Side-chain swaps in a nanobody against a Bacillota acyl carrier protein

Target, acyl carrier protein from Bacillota: MVLNKVIYLLAEILGVDNEDINEKTEFTEEYGISSIDVAKLIIAVEEEFNIVIHDDKAAFFRSVGDMVDYIRDYYI

Starting nanobody, numbered sequentially along the chain: DVQLQASGGGSVQAGGSLRLSCVASQNILSIAVMGWYRQVPGSQRERVALIDFDDISYAGSVEGRFTISRDNAKNSIYLQMNNLKPEDSAVYYCRAIYWGSYWGQGTQVTVSS

Computed backbone of the complex, before any changes:
Amino acid sequence: MVLNKVIYLLAEILGVDNEDINEKTEFTEEYGISSIDVAKLIIAVEEEFNIVIHDDKAAFFRSVGDMVDYIRDYYI
Amino acid sequence: DVQLQASGGGSVQAGGSLRLSCVASQNILSIAVMGWYRQVPGSQRERVALIDFDDISYAGSVEGRFTISRDNAKNSIYLQMNNLKPEDSAVYYCRAIYWGSYWGQGTQVTVSS
Repeated sequence: MVLNKVIYLLAEILGVDNEDINEKTEFTEEYGISSIDVAKLIIAVEEEFNIVIHDDKAAFFRSVGDMVDYIRDYYI
Repeated sequence: DVQLQASGGGSVQAGGSLRLSCVASQNILSIAVMGWYRQVPGSQRERVALIDFDDISYAGSVEGRFTISRDNAKNSIYLQMNNLKPEDSAVYYCRAIYWGSYWGQGTQVTVSS
């Protein structure tokens, strides 16, 4: 549920199919993902789950899976 | 590492105005989403305004009264707050989202009846 929703949001931002994204997808330019794409994803995720990410020292996500794990810790 | 310094808070009467400023330690305004959030004790921080290149958005409760802007040459964003109401009283935080999330220190805004 969390994973599928994060995949959907990222796919909409990037303009790709959901099948092109999985939990191992990394937030790097090598994967075609810019800093702005990640920023838009963070905002979209916060709206979807009604949270605000405020942990400044642990707020870097390396992958979709890392972000999903963080959301589960806050939301579930 | 991005550091943000917010200023411009204070006390005003209802109907008054304040202007908040936030200076970033690096030239990231053109490549980051920037914004203002506020927090009342006992609640989570709530979005007030975001600026993303050409797109600006506001919380419904402040639309028409608050204006976010940026000055890339000064690495700064601003929040002009007009027609302030007691319910606008909060600690205001600036935020930069650039690969991750960075928060400034809060600045207190207090609006008296």

All structures and binding effects described here are model predictions, not experimental findings.

1. Once I56->V was introduced in the nanobody's CDR2, the predicted interaction with the target persisted essentially unaltered. Neither isoleucine nor the shorter valine made steady contact with the target, so the lost carbon probably mattered little. The starting design remained the parent sequence.

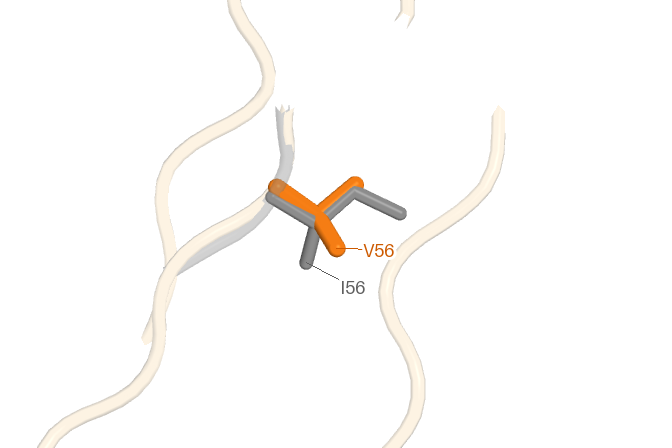
The I56->V site, with the old side chain gray and the new one orange; target residues, blue in these close-ups, are too distant to appear. Here and below, any dashes link polar atoms that lie close in one sampled model; the text goes by what most predictions agree on, which may be fewer bonds.

2. The modelled interface after D52->Q in CDR2 was about as stable as before. Aspartate had only grazed target K40, and neutral glutamine found no lasting partner. Elsewhere, binder S101 gained a backbone hydrogen bond with target A59, while binder I31 lost its bond to target S35. The swap was not kept.

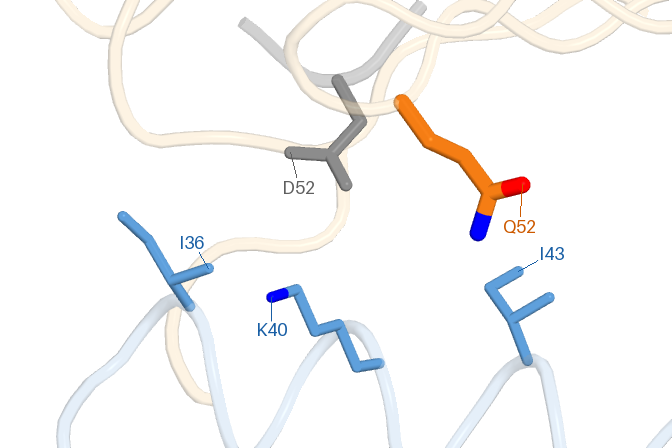
D52->Q with target I36, K40 and I43.

3. The V33->M mutant was predicted to bind about as well as the parent sequence. This CDR1 valine rested against A39 and I43 on a target helix. The longer methionine preserved that hydrophobic contact and also reached target K40, without evident benefit, so valine stayed.

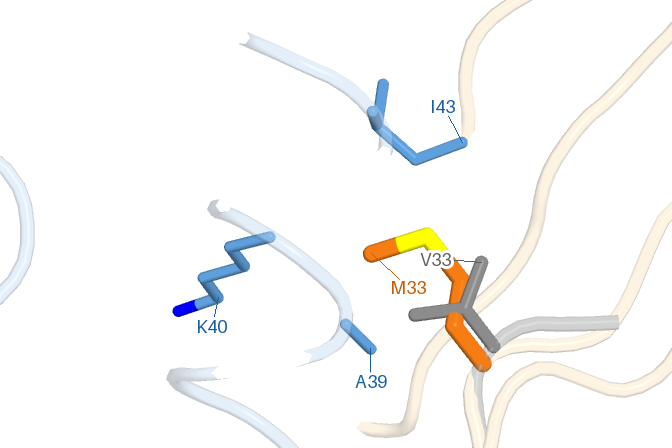
V33->M with target A39, K40 and I43.

4. The I97->L mutant formed a tighter predicted complex than the parent sequence. Both isomers of this CDR3 residue lay against the hydrophobic patch of target A39, I42 and I43, but with leucine, binder framework Q44 gained a hydrogen bond to the backbone of target V52. Leucine branches farther from the main chain and may have let the nanobody settle more comfortably. This mutant became the parent sequence.

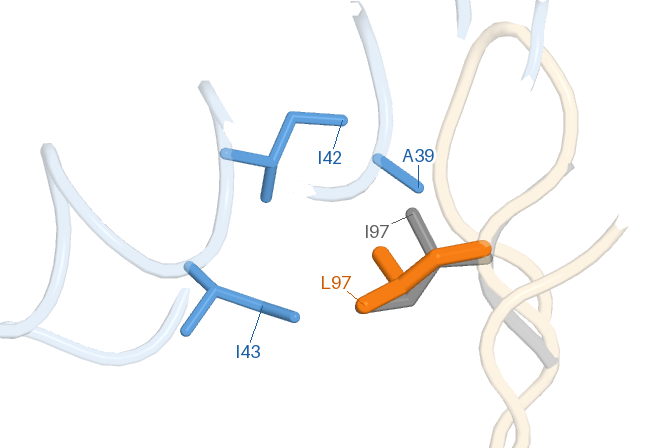
I97->L with target A39, I42 and I43.

5. Per the model, S101->K together with Y102->I severely impaired recognition of the target. In the parent's CDR3, S101 had shared a backbone hydrogen bond with target A59, and Y102 had lain against target F60. The mutant could not be placed reliably on the target. A long, charged side chain or the loss of an aromatic ring might have disturbed this loop, but the effects could not be separated. Both swaps were discarded.

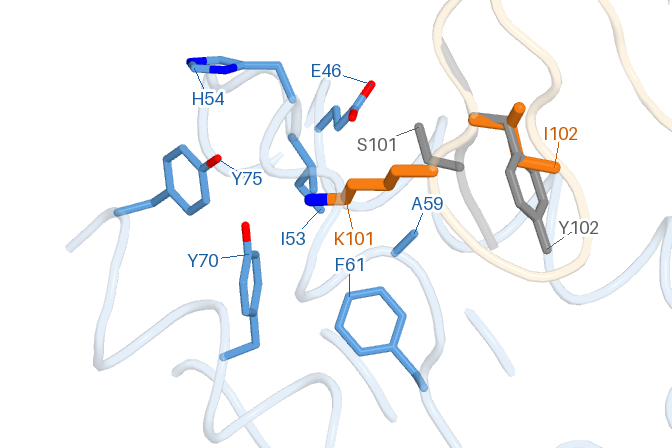
S101->K and Y102->I laid onto the parent's pose, with target residues including H54, A59 and F61.

6. Pairing I31->N in CDR1 with L50->Y in CDR2 had little effect on predicted binding. Residue 31 still bonded to target S35 through its backbone, which needs no particular side chain, and tyrosine covered target I43 as leucine had. Binder R47 lost its salt bridge with target E47, and binder Q44 lost a bond to the backbone of target N50, suggesting that these contacts were dispensable here. Neither swap was kept.

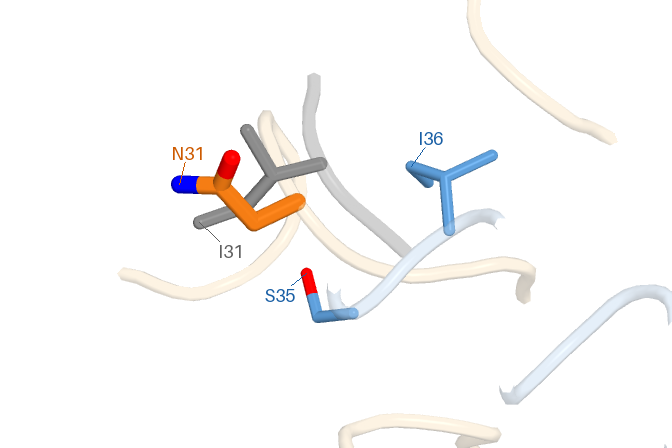
I31->N with target S35 and I36.

7. Once R95->N was introduced in CDR3, the predicted interaction weakened sharply. Arginine had formed a salt bridge with target E46 and a hydrogen bond to the backbone of target I53. The asparagine mutant had no dependable binding pose, presumably because a short, neutral side chain could supply neither the reach nor the charge. R95 was retained.

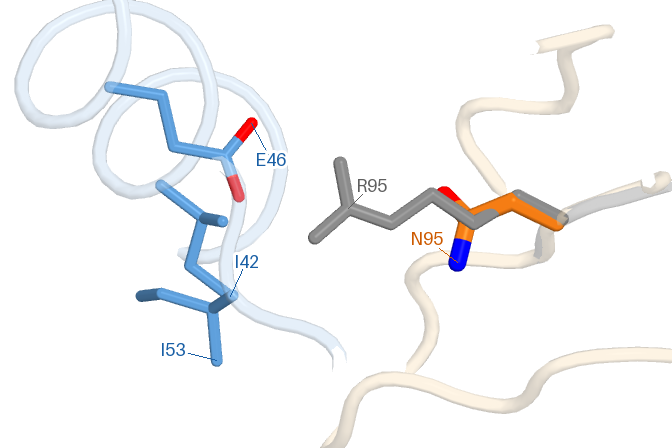
R95->N laid onto the parent's pose, with target I42, E46 and I53.

8. The interface after I31->R and Y98->F was predicted to be about as stable as before. Arginine kept the backbone bond to target S35 but made no salt bridge. In CDR3, phenylalanine leaned on the same serine as tyrosine had, so that contact did not appear to need the hydroxyl. Binder R47 no longer pressed against target E47. The parent sequence was unchanged.

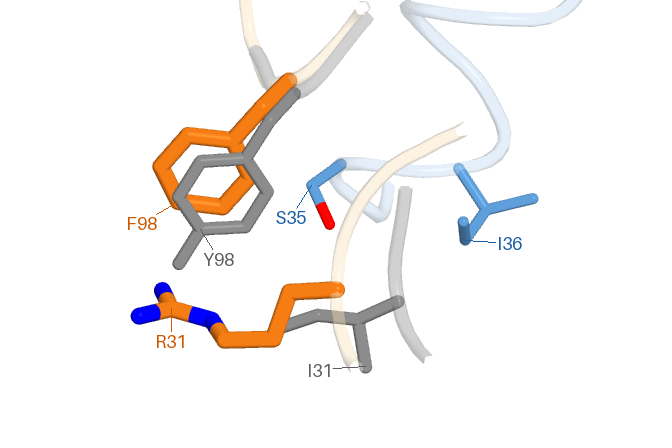
I31->R and Y98->F with target S35 and I36.

9. The S30->D mutant bound about equally well in the prediction. Neither residue at this CDR1 position touched the target consistently, so the new negative charge had no partner. Binder Q44 again lost its bond to the backbone of target N50, at no apparent cost. Serine stayed.

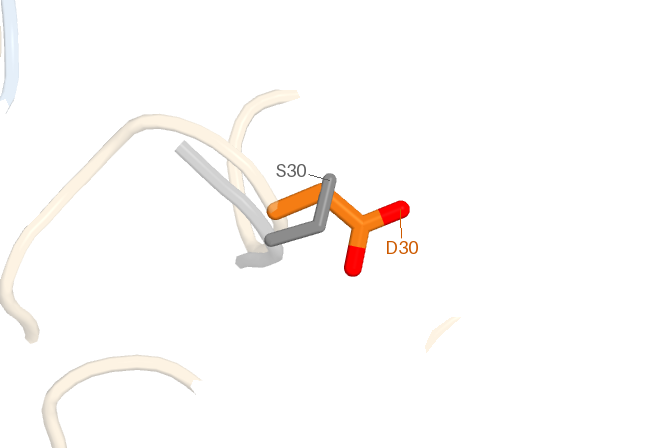
The S30->D site, with no target residue near enough to be drawn.

10. The W99->V mutant formed a far looser predicted complex than the parent sequence. This CDR3 tryptophan had spread across target T28, E29, S34, S35 and V38, where loops meet a helix. Valine only brushed S35, and binder Q44 lost its bond to target V52. Valine is also hydrophobic, so the broad surface of the indole ring was probably what mattered. W99 was retained.

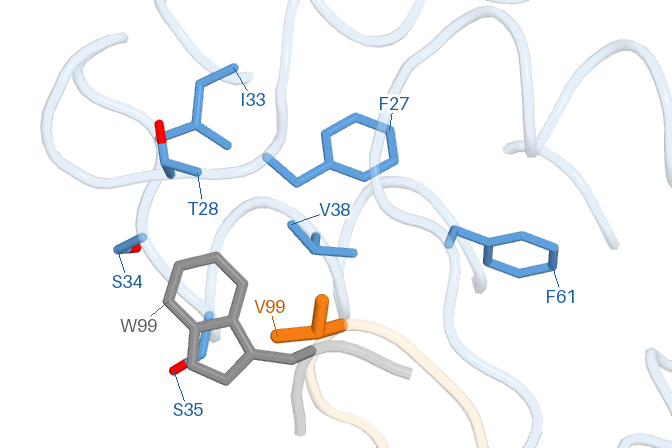
W99->V with target residues including T28, S34, S35 and V38.

11. Per the model, combining R95->S with W99->V greatly impaired recognition. The swaps removed both the arginine that paired with target E46 and the ring that covered the surface around target S35, and no credible pose emerged. This agreed with the earlier losses at each position, although the serine's own share could not be judged. Neither swap was kept.

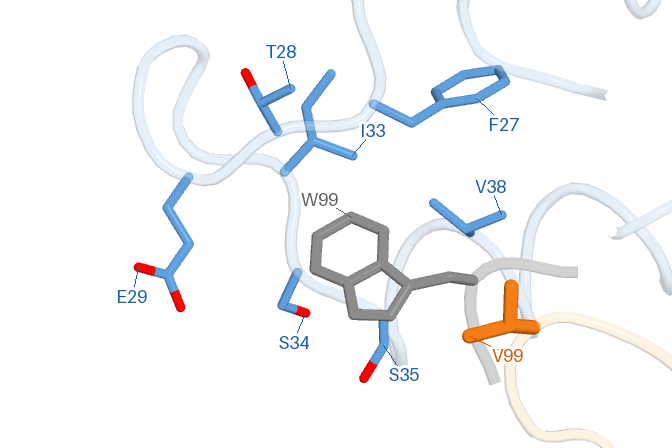
W99->V in the double mutant, with target residues including T28, E29, S35 and V38.

12. On its own, I31->R was favorable for predicted binding. The backbone bond to target S35 remained, and arginine added a salt bridge with target E29, which isoleucine could not make. That charge pairing plausibly explained the gain. It had been absent when the same swap accompanied Y98->F, so it may depend on the surroundings. The mutant, carrying R31 and L97, became the parent sequence.

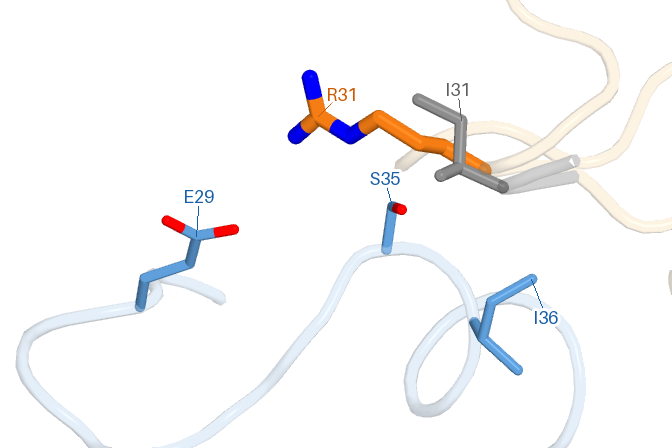
I31->R with target E29, S35 and I36.

13. Once L97->I restored the original CDR3 residue, the predicted interaction weakened. Isoleucine still met target A39, I42 and I43, but binder Q44 and R47 lost their hydrogen bonds to the backbones of target V52 and I43, respectively. This supported the inference that side-chain shape here influenced how the framework sat. Leucine stayed.

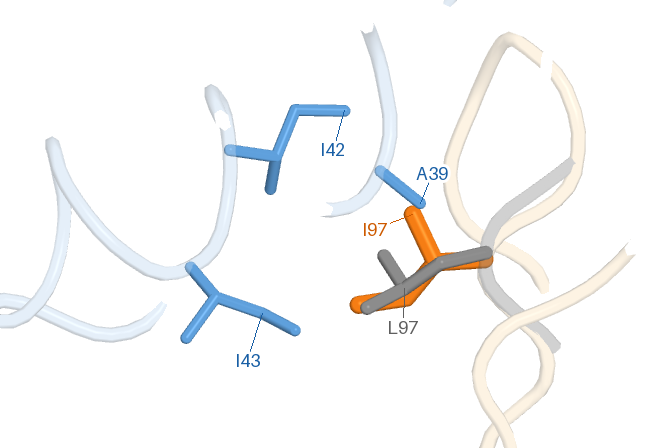
L97->I with target A39, I42 and I43.

14. The modelled interface after L50->Y and Y98->A was less stable. Y50 still covered target I43. A98 gave up the ring's contact with target S35 and made a backbone hydrogen bond with target A39, while binder Q44 lost its bond to target V52 and binder R47 lost its hold on target I43. Because Y50 had been tolerated in mutant 6, the missing ring at 98 was the likelier cause, though it was not tested alone. Both swaps were discarded.

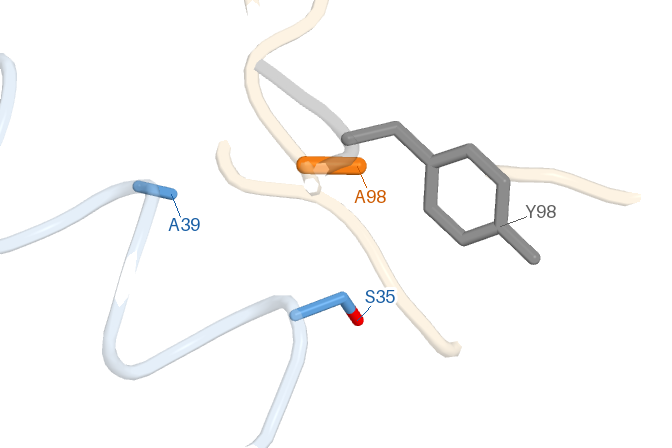
Y98->A with target S35 and A39.

15. The mutant with S57->T and L97->I was predicted to bind worse. Position 57 in CDR2 had no steady target contact with either side chain. I97 occupied its usual patch, and the same framework hydrogen bonds disappeared as in mutant 13. Binder Y37 also left target V52, although binder Y102 gained contact with target F60. Since L97->I alone had been unfavorable, it probably accounted for the decline. Neither swap was kept.

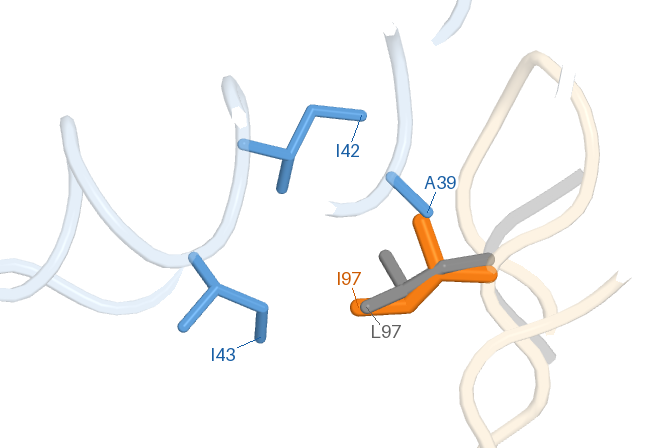
L97->I in the double mutant, with target A39, I42 and I43.

16. The mutant with F53->G and I56->V formed a tighter predicted complex than the parent sequence. Binder F53 had touched target I36 in the starting design, but neither CDR2 position made steady contact in the parent or this mutant. Binder R47 also lost its packing against target I43 and E47, so the contacts did not explain the gain. I56->V had been neutral earlier, hinting at a role for glycine's flexibility, but F53->G was never tested alone. Both swaps were carried forward.

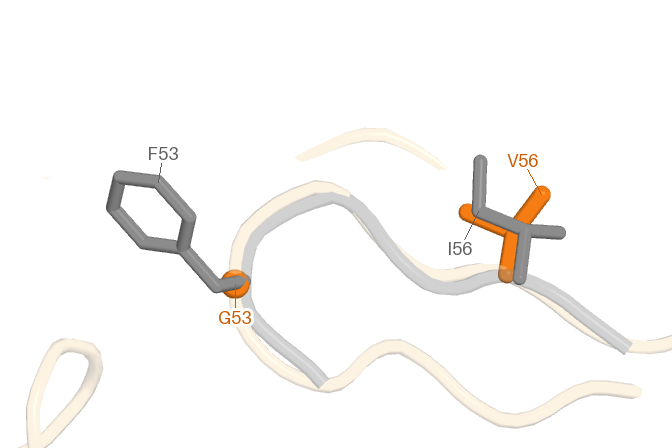
The F53->G and I56->V sites, with no target residue near enough to be drawn.

The best design combined I31->R, F53->G, I56->V and I97->L. It was predicted to bind far better than the starting nanobody, with a confidently modelled interface.

Final sequence: DVQLQASGGGSVQAGGSLRLSCVASQNILSRAVMGWYRQVPGSQRERVALIDGDDVSYAGSVEGRFTISRDNAKNSIYLQMNNLKPEDSAVYYCRALYWGSYWGQGTQVTVSS

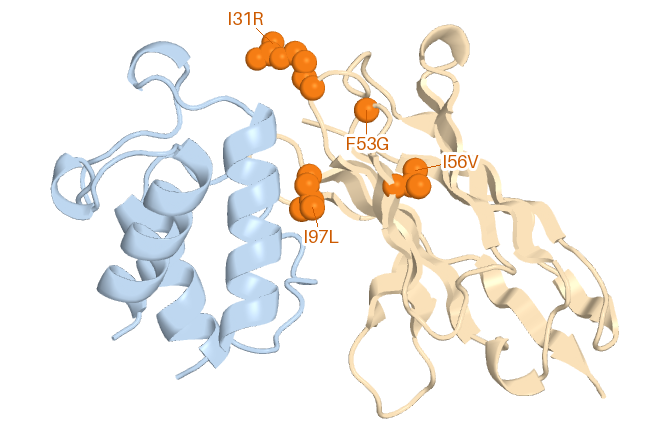
The final complex, with the target pale blue, the binder pale orange and side chains that differ from the start as orange spheres.

Against this target, the predictions favored an interface carried largely by CDR3: a long, positive R95 for target E46 and the I53 backbone, leucine at 97 for the A39, I42 and I43 patch, and a broad W99 ring around target S35 and V38. Arginine at binder 31 added a pairing with target E29, and an aromatic ring at 98 appeared preferable. Binder framework residues Y37, Q44, R45 and W103, never varied, lined the target stretch from I51 to H54. Binder positions 30, 33, 52 and 56 tolerated the swaps tried, without gain on their own. The changes to avoid were small side chains at 95 or 99, isoleucine at 97, and the pairs S101->K with Y102->I and L50->Y with Y98->A.